The target is a CBS domain from Heliobacteriaceae.

Target sequence: MTASEIMSREVYTVYPDTPVADVVKLMIEKRISGVPVISRQGDVIGIISEGDLLFKDKDLRYPSFISLLGGMIYLESPKRFAEEFRKSIALRAEEIMTGDVITVEEEARVSEMAGLMTEQQVNRLPVLRNGKLVGIVTRADILRALVTDFE

Starting binder sequence: SQEEENEAEMFAIYNEFLRILSEKLQKAINSGDEEDWSAFFRFFLQGFFIILDYADTGDIEEARRRFDELVQ

Predicted starting complex, target first:
Amino acid sequence: MTASEIMSREVYTVYPDTPVADVVKLMIEKRISGVPVISRQGDVIGIISEGDLLFKDKDLRYPSFISLLGGMIYLESPKRFAEEFRKSIALRAEEIMTGDVITVEEEARVSEMAGLMTEQQVNRLPVLRNGKLVGIVTRADILRALVTDFE
Amino acid sequence: SQEEENEAEMFAIYNEFLRILSEKLQKAINSGDEEDWSAFFRFFLQGFFIILDYADTGDIEEARRRFDELVQ
């Protein structure tokens, strides 16, 4: 089984200048957990994931959402919480994205993609054809494909 | 005053939000399942937008309505 056989072909993307507020609203609306960031030329230049937003601090200016939540619980103040959340979502996609995106070609095998996800600690892989985004493979897609092979 | 009543109601929404959020977080940690983490993440963000919109509008009745809908 290959990436082209298991990938999702309807891929929602954002641009580097897309506000984080709009990125997370898209994630909620479309029920997706990772969004590629593409240049105006169509190149994949980054990715934004729920896991990265929740758990990773990129630097002192970009606290994780879990760190934000933990720090705000002691304040017991909805107004102060809103103020801190507003700062976090006022950033642009390019400021929070993971650069150096790990991608695969359409011909990539399920075993290769599973290995990449483990080795690189990523849960999804954009799929390219001739440098252009044509789909995305998630860990759930890999698991589903493996279960189908054992039936 | 009306403002004091609105603040008390907003604190009630906030505390209930945090309680449910803590339950979803614990479930996601215990299971490790991507679906449980996504459910936590979606509840987290939807609740935060309700709080943010209240901070902008002061519309406590809308905040309560949206929160009740969220927790159904």
């Amino acid at each position: 089984m290959t990436a082209s056989e298991i990938m999702s072909r309807e891929v929602y993307t954002v641009y580097p200048d897309t506000p984080v507020a709009d990125v997370v609203k898209l994630m909620i609306e479309k029920r997706i957990s990772g969004v590629p960031v593409i240049s105006r030329q169509g190149d994949v230049i980054g990715i934004i994931s729920e896991g990265d937003l929740l758990f990773k601090d990129k630097d002192l200016r970009y606290p994780s959402f879990i760190s934000l939540l933990g720090g705000m619980i002691y304040l017991e103040s909805p107004k102060r919480f809103a103020e801190e959340f507003r700062k976090s979502i006022a950033l642009r996609a390019e400021e929070i994205m993971t650069g150096d995106v790990i991608t695969v070609e359409e011909e990539a095998r399920v075993s290769e993609m599973a290995g990449l996800m483990t080795e690189q600690q990523v849960n999804r892989l954009p799929v390219l054809r001739n440098g252009k985004l044509v789909g995305i493979v998630t860990r759930a897609d890999i698991l589903r494909a493996l279960v189908t092979d054992f039936e | 005053s009306q403002e004091e009543e609105n603040e008390a109601e907003m604190f009630a929404i906030y505390n209930e939000f945090l309680r449910i959020l803590s339950e979803k977080l614990q479930k996601a940690i215990n299971s490790g399942d991507e679906e449980d983490w996504s459910a936590f993440f979606r509840f987290f963000l939807q609740g935060f937008f309700i709080i943010l919109d209240y901070a902008d509008t002061g519309d406590i009745e809308e905040a309560r309505r949206r929160f009740d809908e969220l927790v159904q």

All structures and binding outcomes here were computed, not measured.

## Step 1: L18->Q

L18, on the binder's first helix, only grazed target L69 and I73. With glutamine there, the design came out far behind the starting sequence, the initial reference, in the prediction. The variant could not be placed reliably on the target. Such light contacts hardly explain the loss, though leucine may have supported the binder's own fold.

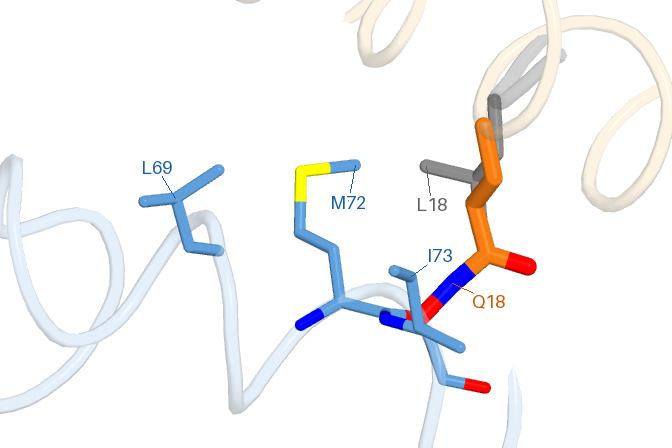
L18->Q near target L69, M72 and I73, with the old side chain gray, the new one orange and target residues blue. Only one of the repeated predictions is pictured each time, with dashes for its possible hydrogen bonds; the description keeps to bonds found in a majority of the models.

## Step 2: F49->R

F49, on the binder's second helix, lay against target V24, K25, F85 and I89. Arginine made a far poorer predicted binder, with no dependable binding position. A charged group was probably ill suited to this largely hydrophobic patch, especially beside a lysine.

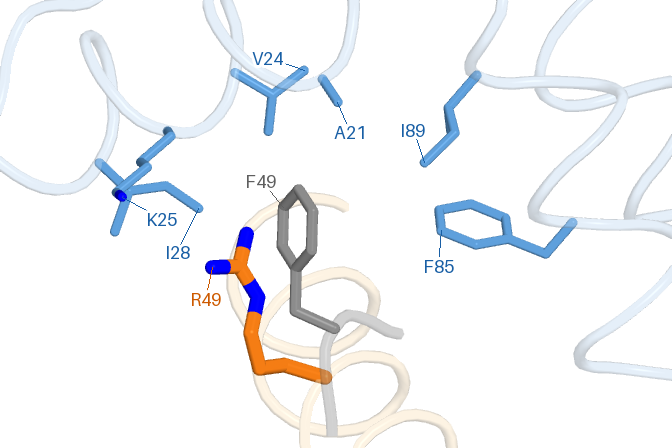
F49->R among target V24, K25, F85 and I89.

## Step 3: F48->Q

Glutamine replaced the binder's neighboring F48, which rested on target F81 and F85. The prediction put the variant level with the reference, and the change was not kept. Q48 touched the same rings, suggesting that an aromatic side chain was unnecessary. Elsewhere, binder F17 gained contact with target F81, while binder W37 and F40 lost contacts, among other shifts.

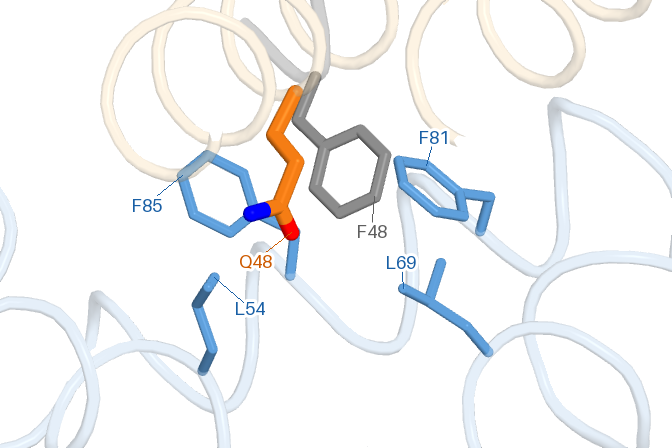
F48->Q beside target F81 and F85.

## Step 4: E34->Q

Early in the second helix, binder E34 formed a salt bridge with target R124 and a hydrogen bond with target S33. Its neutral counterpart, glutamine, gave neither a better nor a poorer predicted binder, so E34 stayed. Q34 hydrogen-bonded to target E50 and N123 instead, and the charge appeared dispensable.

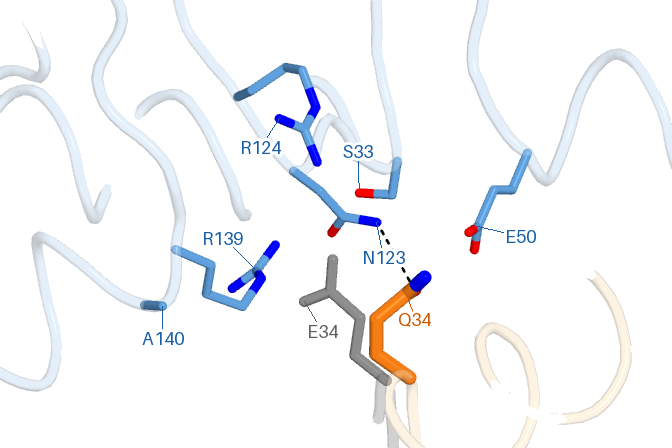
E34->Q with target S33, E50, N123 and R124.

## Step 5: S38->N

One turn along, binder S38 hydrogen-bonded to target E50. Asparagine left the design far behind in the prediction. No trustworthy complex emerged. Although asparagine can also donate a hydrogen bond, its longer side chain may not have fitted the space.

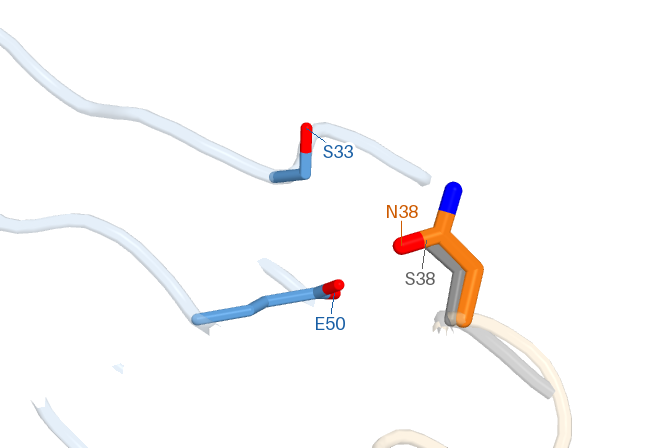
S38->N, laid onto the reference's pose, near target S33 and E50.

## Step 6: S38->T

Threonine at the same position preserved the hydroxyl that serine offered target E50. This was a much poorer predicted binder than the reference, and its placement was uncertain. Together with asparagine, it suggested little room for extra bulk, though both residues also suit a helix less well than many others.

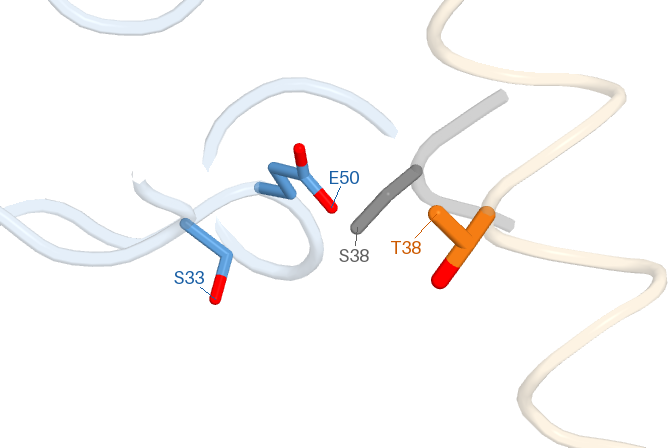
S38->T beside target S33 and E50.

## Step 7: F41->K

Binder F41, on the second helix, nestled among target M27, E50, L53, L54 and F65. The lysine variant fell far behind in the prediction and had no reliable position on the target. Any pairing with E50 presumably could not repay the loss of the ring's hydrophobic packing.

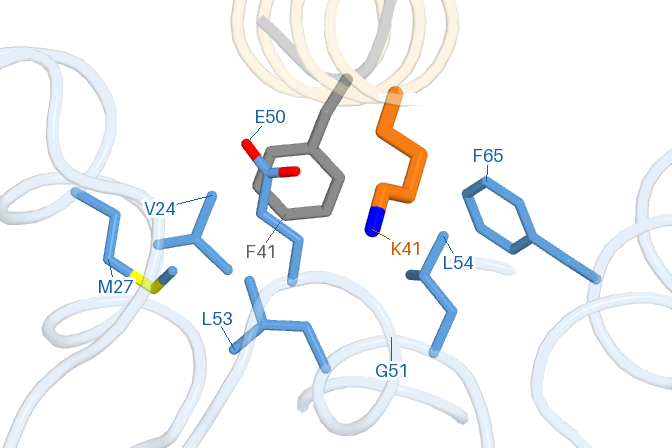
F41->K among target M27, E50, L53, L54 and F65.

## Step 8: L25->T

Threonine replaced L25, a first-helix binder residue in marginal contact with target I66. The result was a far poorer predicted binder, with no well-defined complex. That faint contact did not account for the drop. A polar, beta-branched residue may have weakened the helix or its packing within the binder.

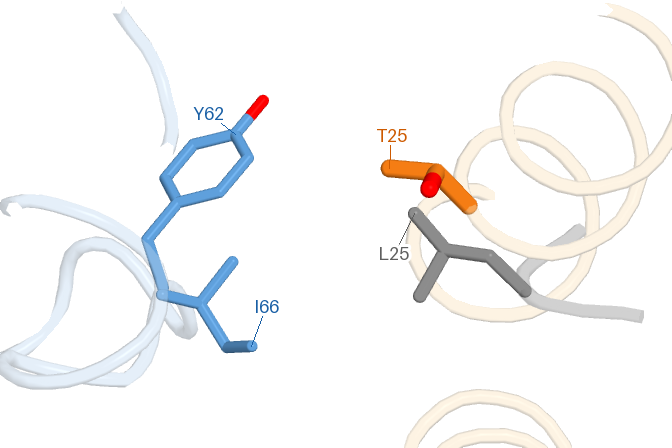
L25->T near target Y62 and I66.

## Step 9: F41->Y

Tyrosine added a hydroxyl to the binder ring that met target M27, E50, L53, L54 and F65. In the prediction, this design trailed the reference by a wide margin. Its binding position was unresolved. Given the lysine result, the site probably disfavored a polar tip even on an aromatic ring.

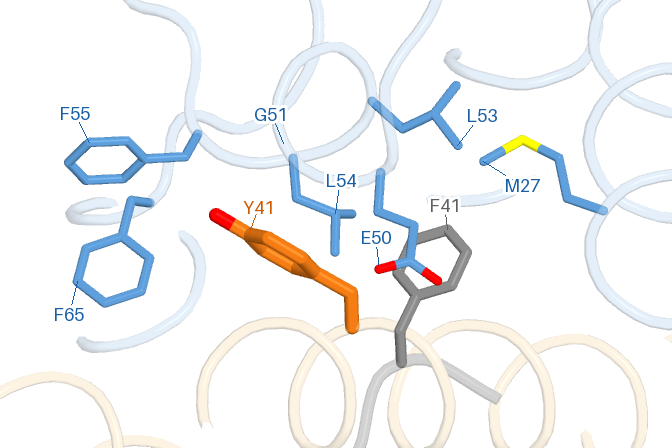
F41->Y with target M27, E50, L53, L54 and F65.

## Step 10: F49->L

Leucine kept binder position 49 hydrophobic where phenylalanine had covered target V24, K25, F85 and I89. It made a much poorer predicted binder, for which no convincing arrangement was found. With arginine also disfavored, the patch seemed to need the ring's size and shape as well as its hydrophobicity.

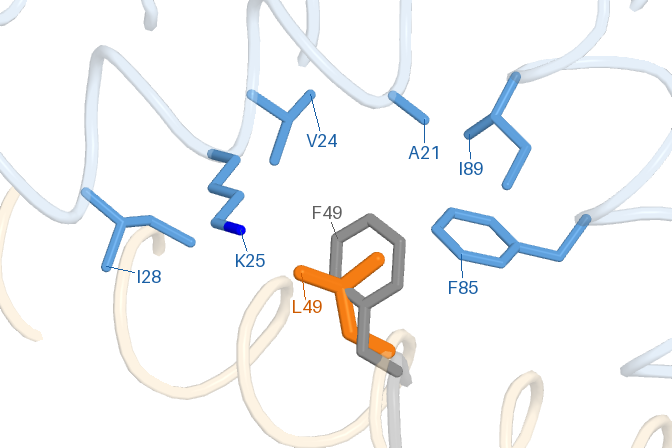
F49->L among target V24, K25, F85 and I89.

## Step 11: F11->D

On the first helix, binder F11 leaned on target E76, S77 and P78. Aspartate came out about even in the prediction and was not carried forward. D11 merely brushed P78, so the ring's packing there had probably contributed little.

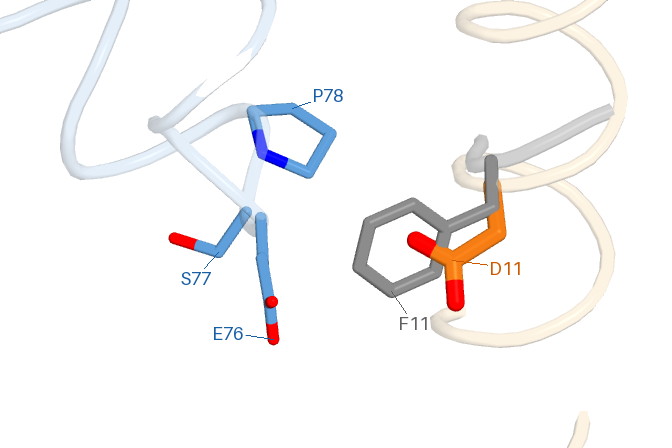
F11->D beside target E76, S77 and P78.

## Step 12: I51->E

Binder I51, late in the second helix, sat against target P78 and F81. Changing it to glutamate put the design far behind in the prediction, without a credible bound arrangement. The likely cost was stripping water from a carboxylate to set it against nonpolar rings.

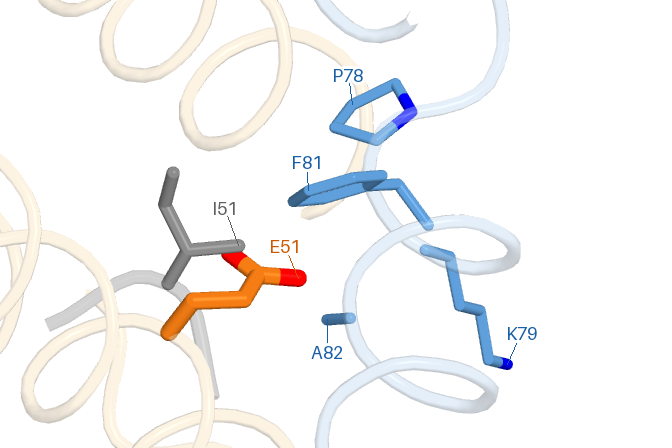
I51->E near target P78, K79, F81 and A82.

## Step 13: D56->Y

At the end of the second helix, binder D56 formed a salt bridge with target R86. Tyrosine yielded a far poorer predicted binder. The complex was too uncertain to show new contacts, but loss of the charge pair was a plausible cause, as was the added bulk.

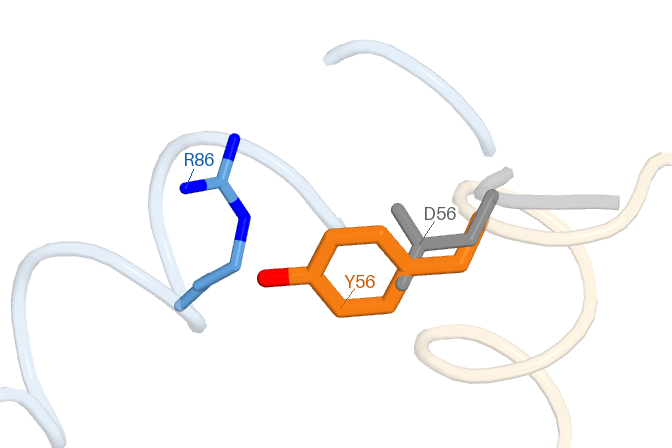
D56->Y beside target R86.

## Step 14: L45->Y

In the middle of the second helix, binder L45 touched target V24, I28, F65 and F85. With tyrosine, the design came out far ahead in the prediction and became the reference. Y45 retained V24 and F85, reached target L53 and hydrogen-bonded to its backbone. Binder F49 also gained target A21, while binder F41 lost target F65. The longer side chain probably filled the site better and brought its hydroxyl to a partner, offsetting the cost of burying a polar group.

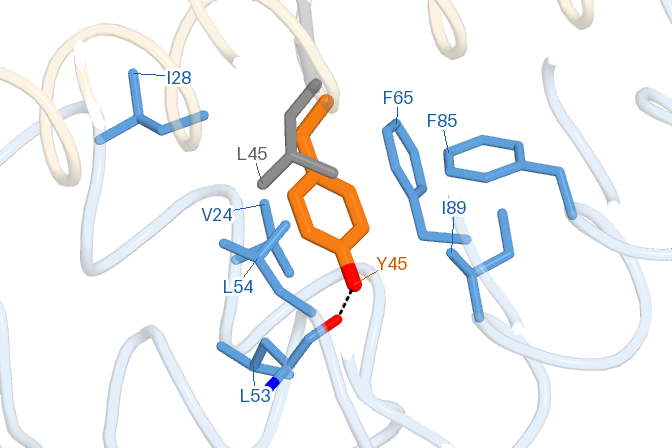
L45->Y among target V24, I28, L53, F65 and F85.

## Step 15: A55->Y

On the reference carrying Y45, tyrosine replaced binder A55, which sat late in the second helix and scarcely reached target R86. This was a better predicted binder, and the change was kept. Y55 lay along target P78, K79 and A82 and hydrogen-bonded to the K79 backbone, while binder Y14 picked up target S77. The gain likely came from covering surface beyond alanine's reach.

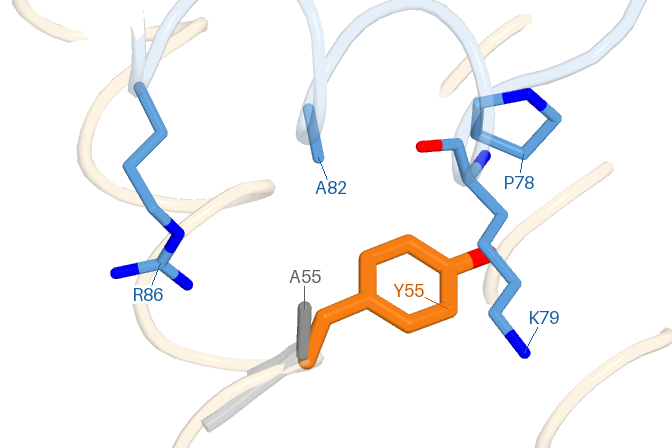
A55->Y with target P78, K79, A82 and R86.

## Step 16: F48->G

With Y45 and Y55 in place, binder F48 contacted target M72, F81 and F85. Glycine, which removed the side chain altogether, moved the design ahead in the prediction and gave the new reference.

G48 made only glancing contact with F81 and F85. Binder Y14, F17 and F41 gained target L75, F81 and V24, respectively, while binder L18, F44 and F49 lost target M72, F65 and V24. Glutamine had already suggested that the ring was dispensable, and removing the bulk may have let its neighbors settle differently. The contacts did not clearly explain the gain, especially as glycine usually destabilizes helices.

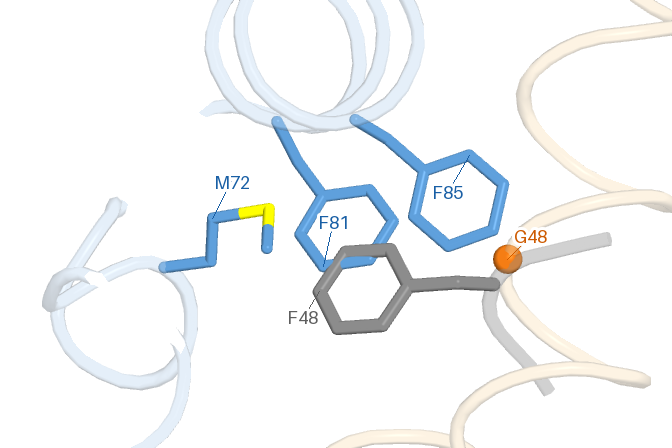
F48->G near target M72, F81 and F85.

## Step 17: F17->L

Binder F17, on the first helix, now touched target F81. Leucine left the design roughly tied with the reference in the prediction and was not adopted. L17 had no consistent target contact, while binder L25 gained target F65 and binder F40 gained target L68. The ring's contact was apparently minor, or these shifts made up for it.

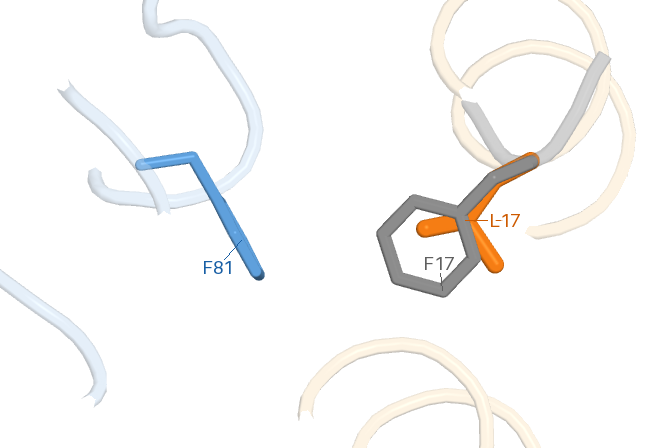
F17->L beside target F81.

## Step 18: E34->G

Glycine replaced binder E34, which still formed its salt bridge with target R124. The variant came out neither ahead nor behind in the prediction, and the reference stood. G34 made no lasting contact with the target. As with glutamine, this suggested that the salt bridge added little.

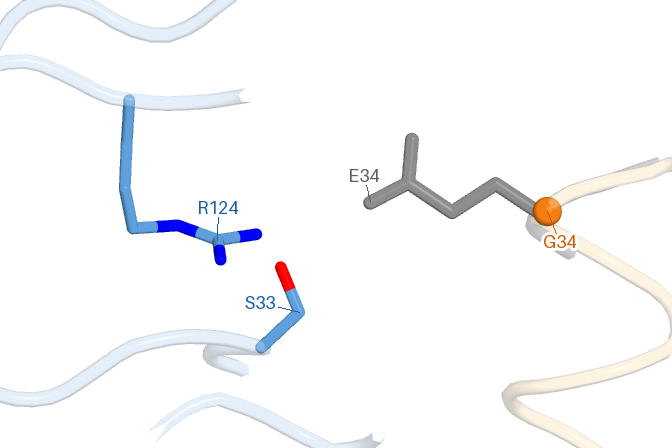
E34->G near target S33 and R124.

## The resulting design and the target's preferences

The best design was that of step 16, carrying L45->Y/F48->G/A55->Y. It was a far better predicted binder than the start, and its interface was modelled with confidence.

Final binder sequence: SQEEENEAEMFAIYNEFLRILSEKLQKAINSGDEEDWSAFFRFFYQGGFIILDYYDTGDIEEARRRFDELVQ

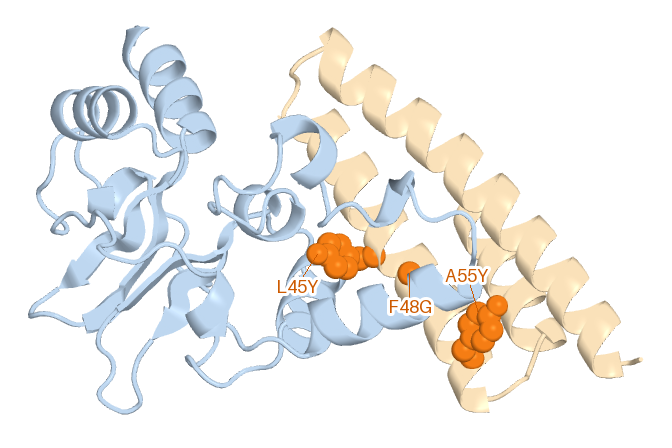
The whole final complex, with the target pale blue, the binder pale orange and the changes L45->Y/F48->G/A55->Y as orange spheres.

The predictions favored an interface carried mainly by the binder's second helix. Its hydrophobic anchors were phenylalanine at 41 against target M27, L53 and L54, phenylalanine at 49 against target F85 and I89, and isoleucine at 51 against target P78 and F81. Tyrosine was preferred at 45 and 55, where it combined packing with hydrogen bonds to the target backbone at L53 and K79. In the final model, Y45 also hydrogen-bonded to target K56. Glycine was favored at 48, though it was tried only with both tyrosines present.

Among the binder's polar positions, the predictions favored a small serine at 38 facing target E50 and aspartate at 56 facing target R86. Binder positions 11, 17 and 34 tolerated the changes tried and looked the freest to vary. The predictions argued against charge at the hydrophobic anchors, a hydroxyl on the ring at 41, leucine at 49 and extra bulk at 38. They also disfavored polar replacements for binder L18 and L25, however little those leucines touched the target at the start.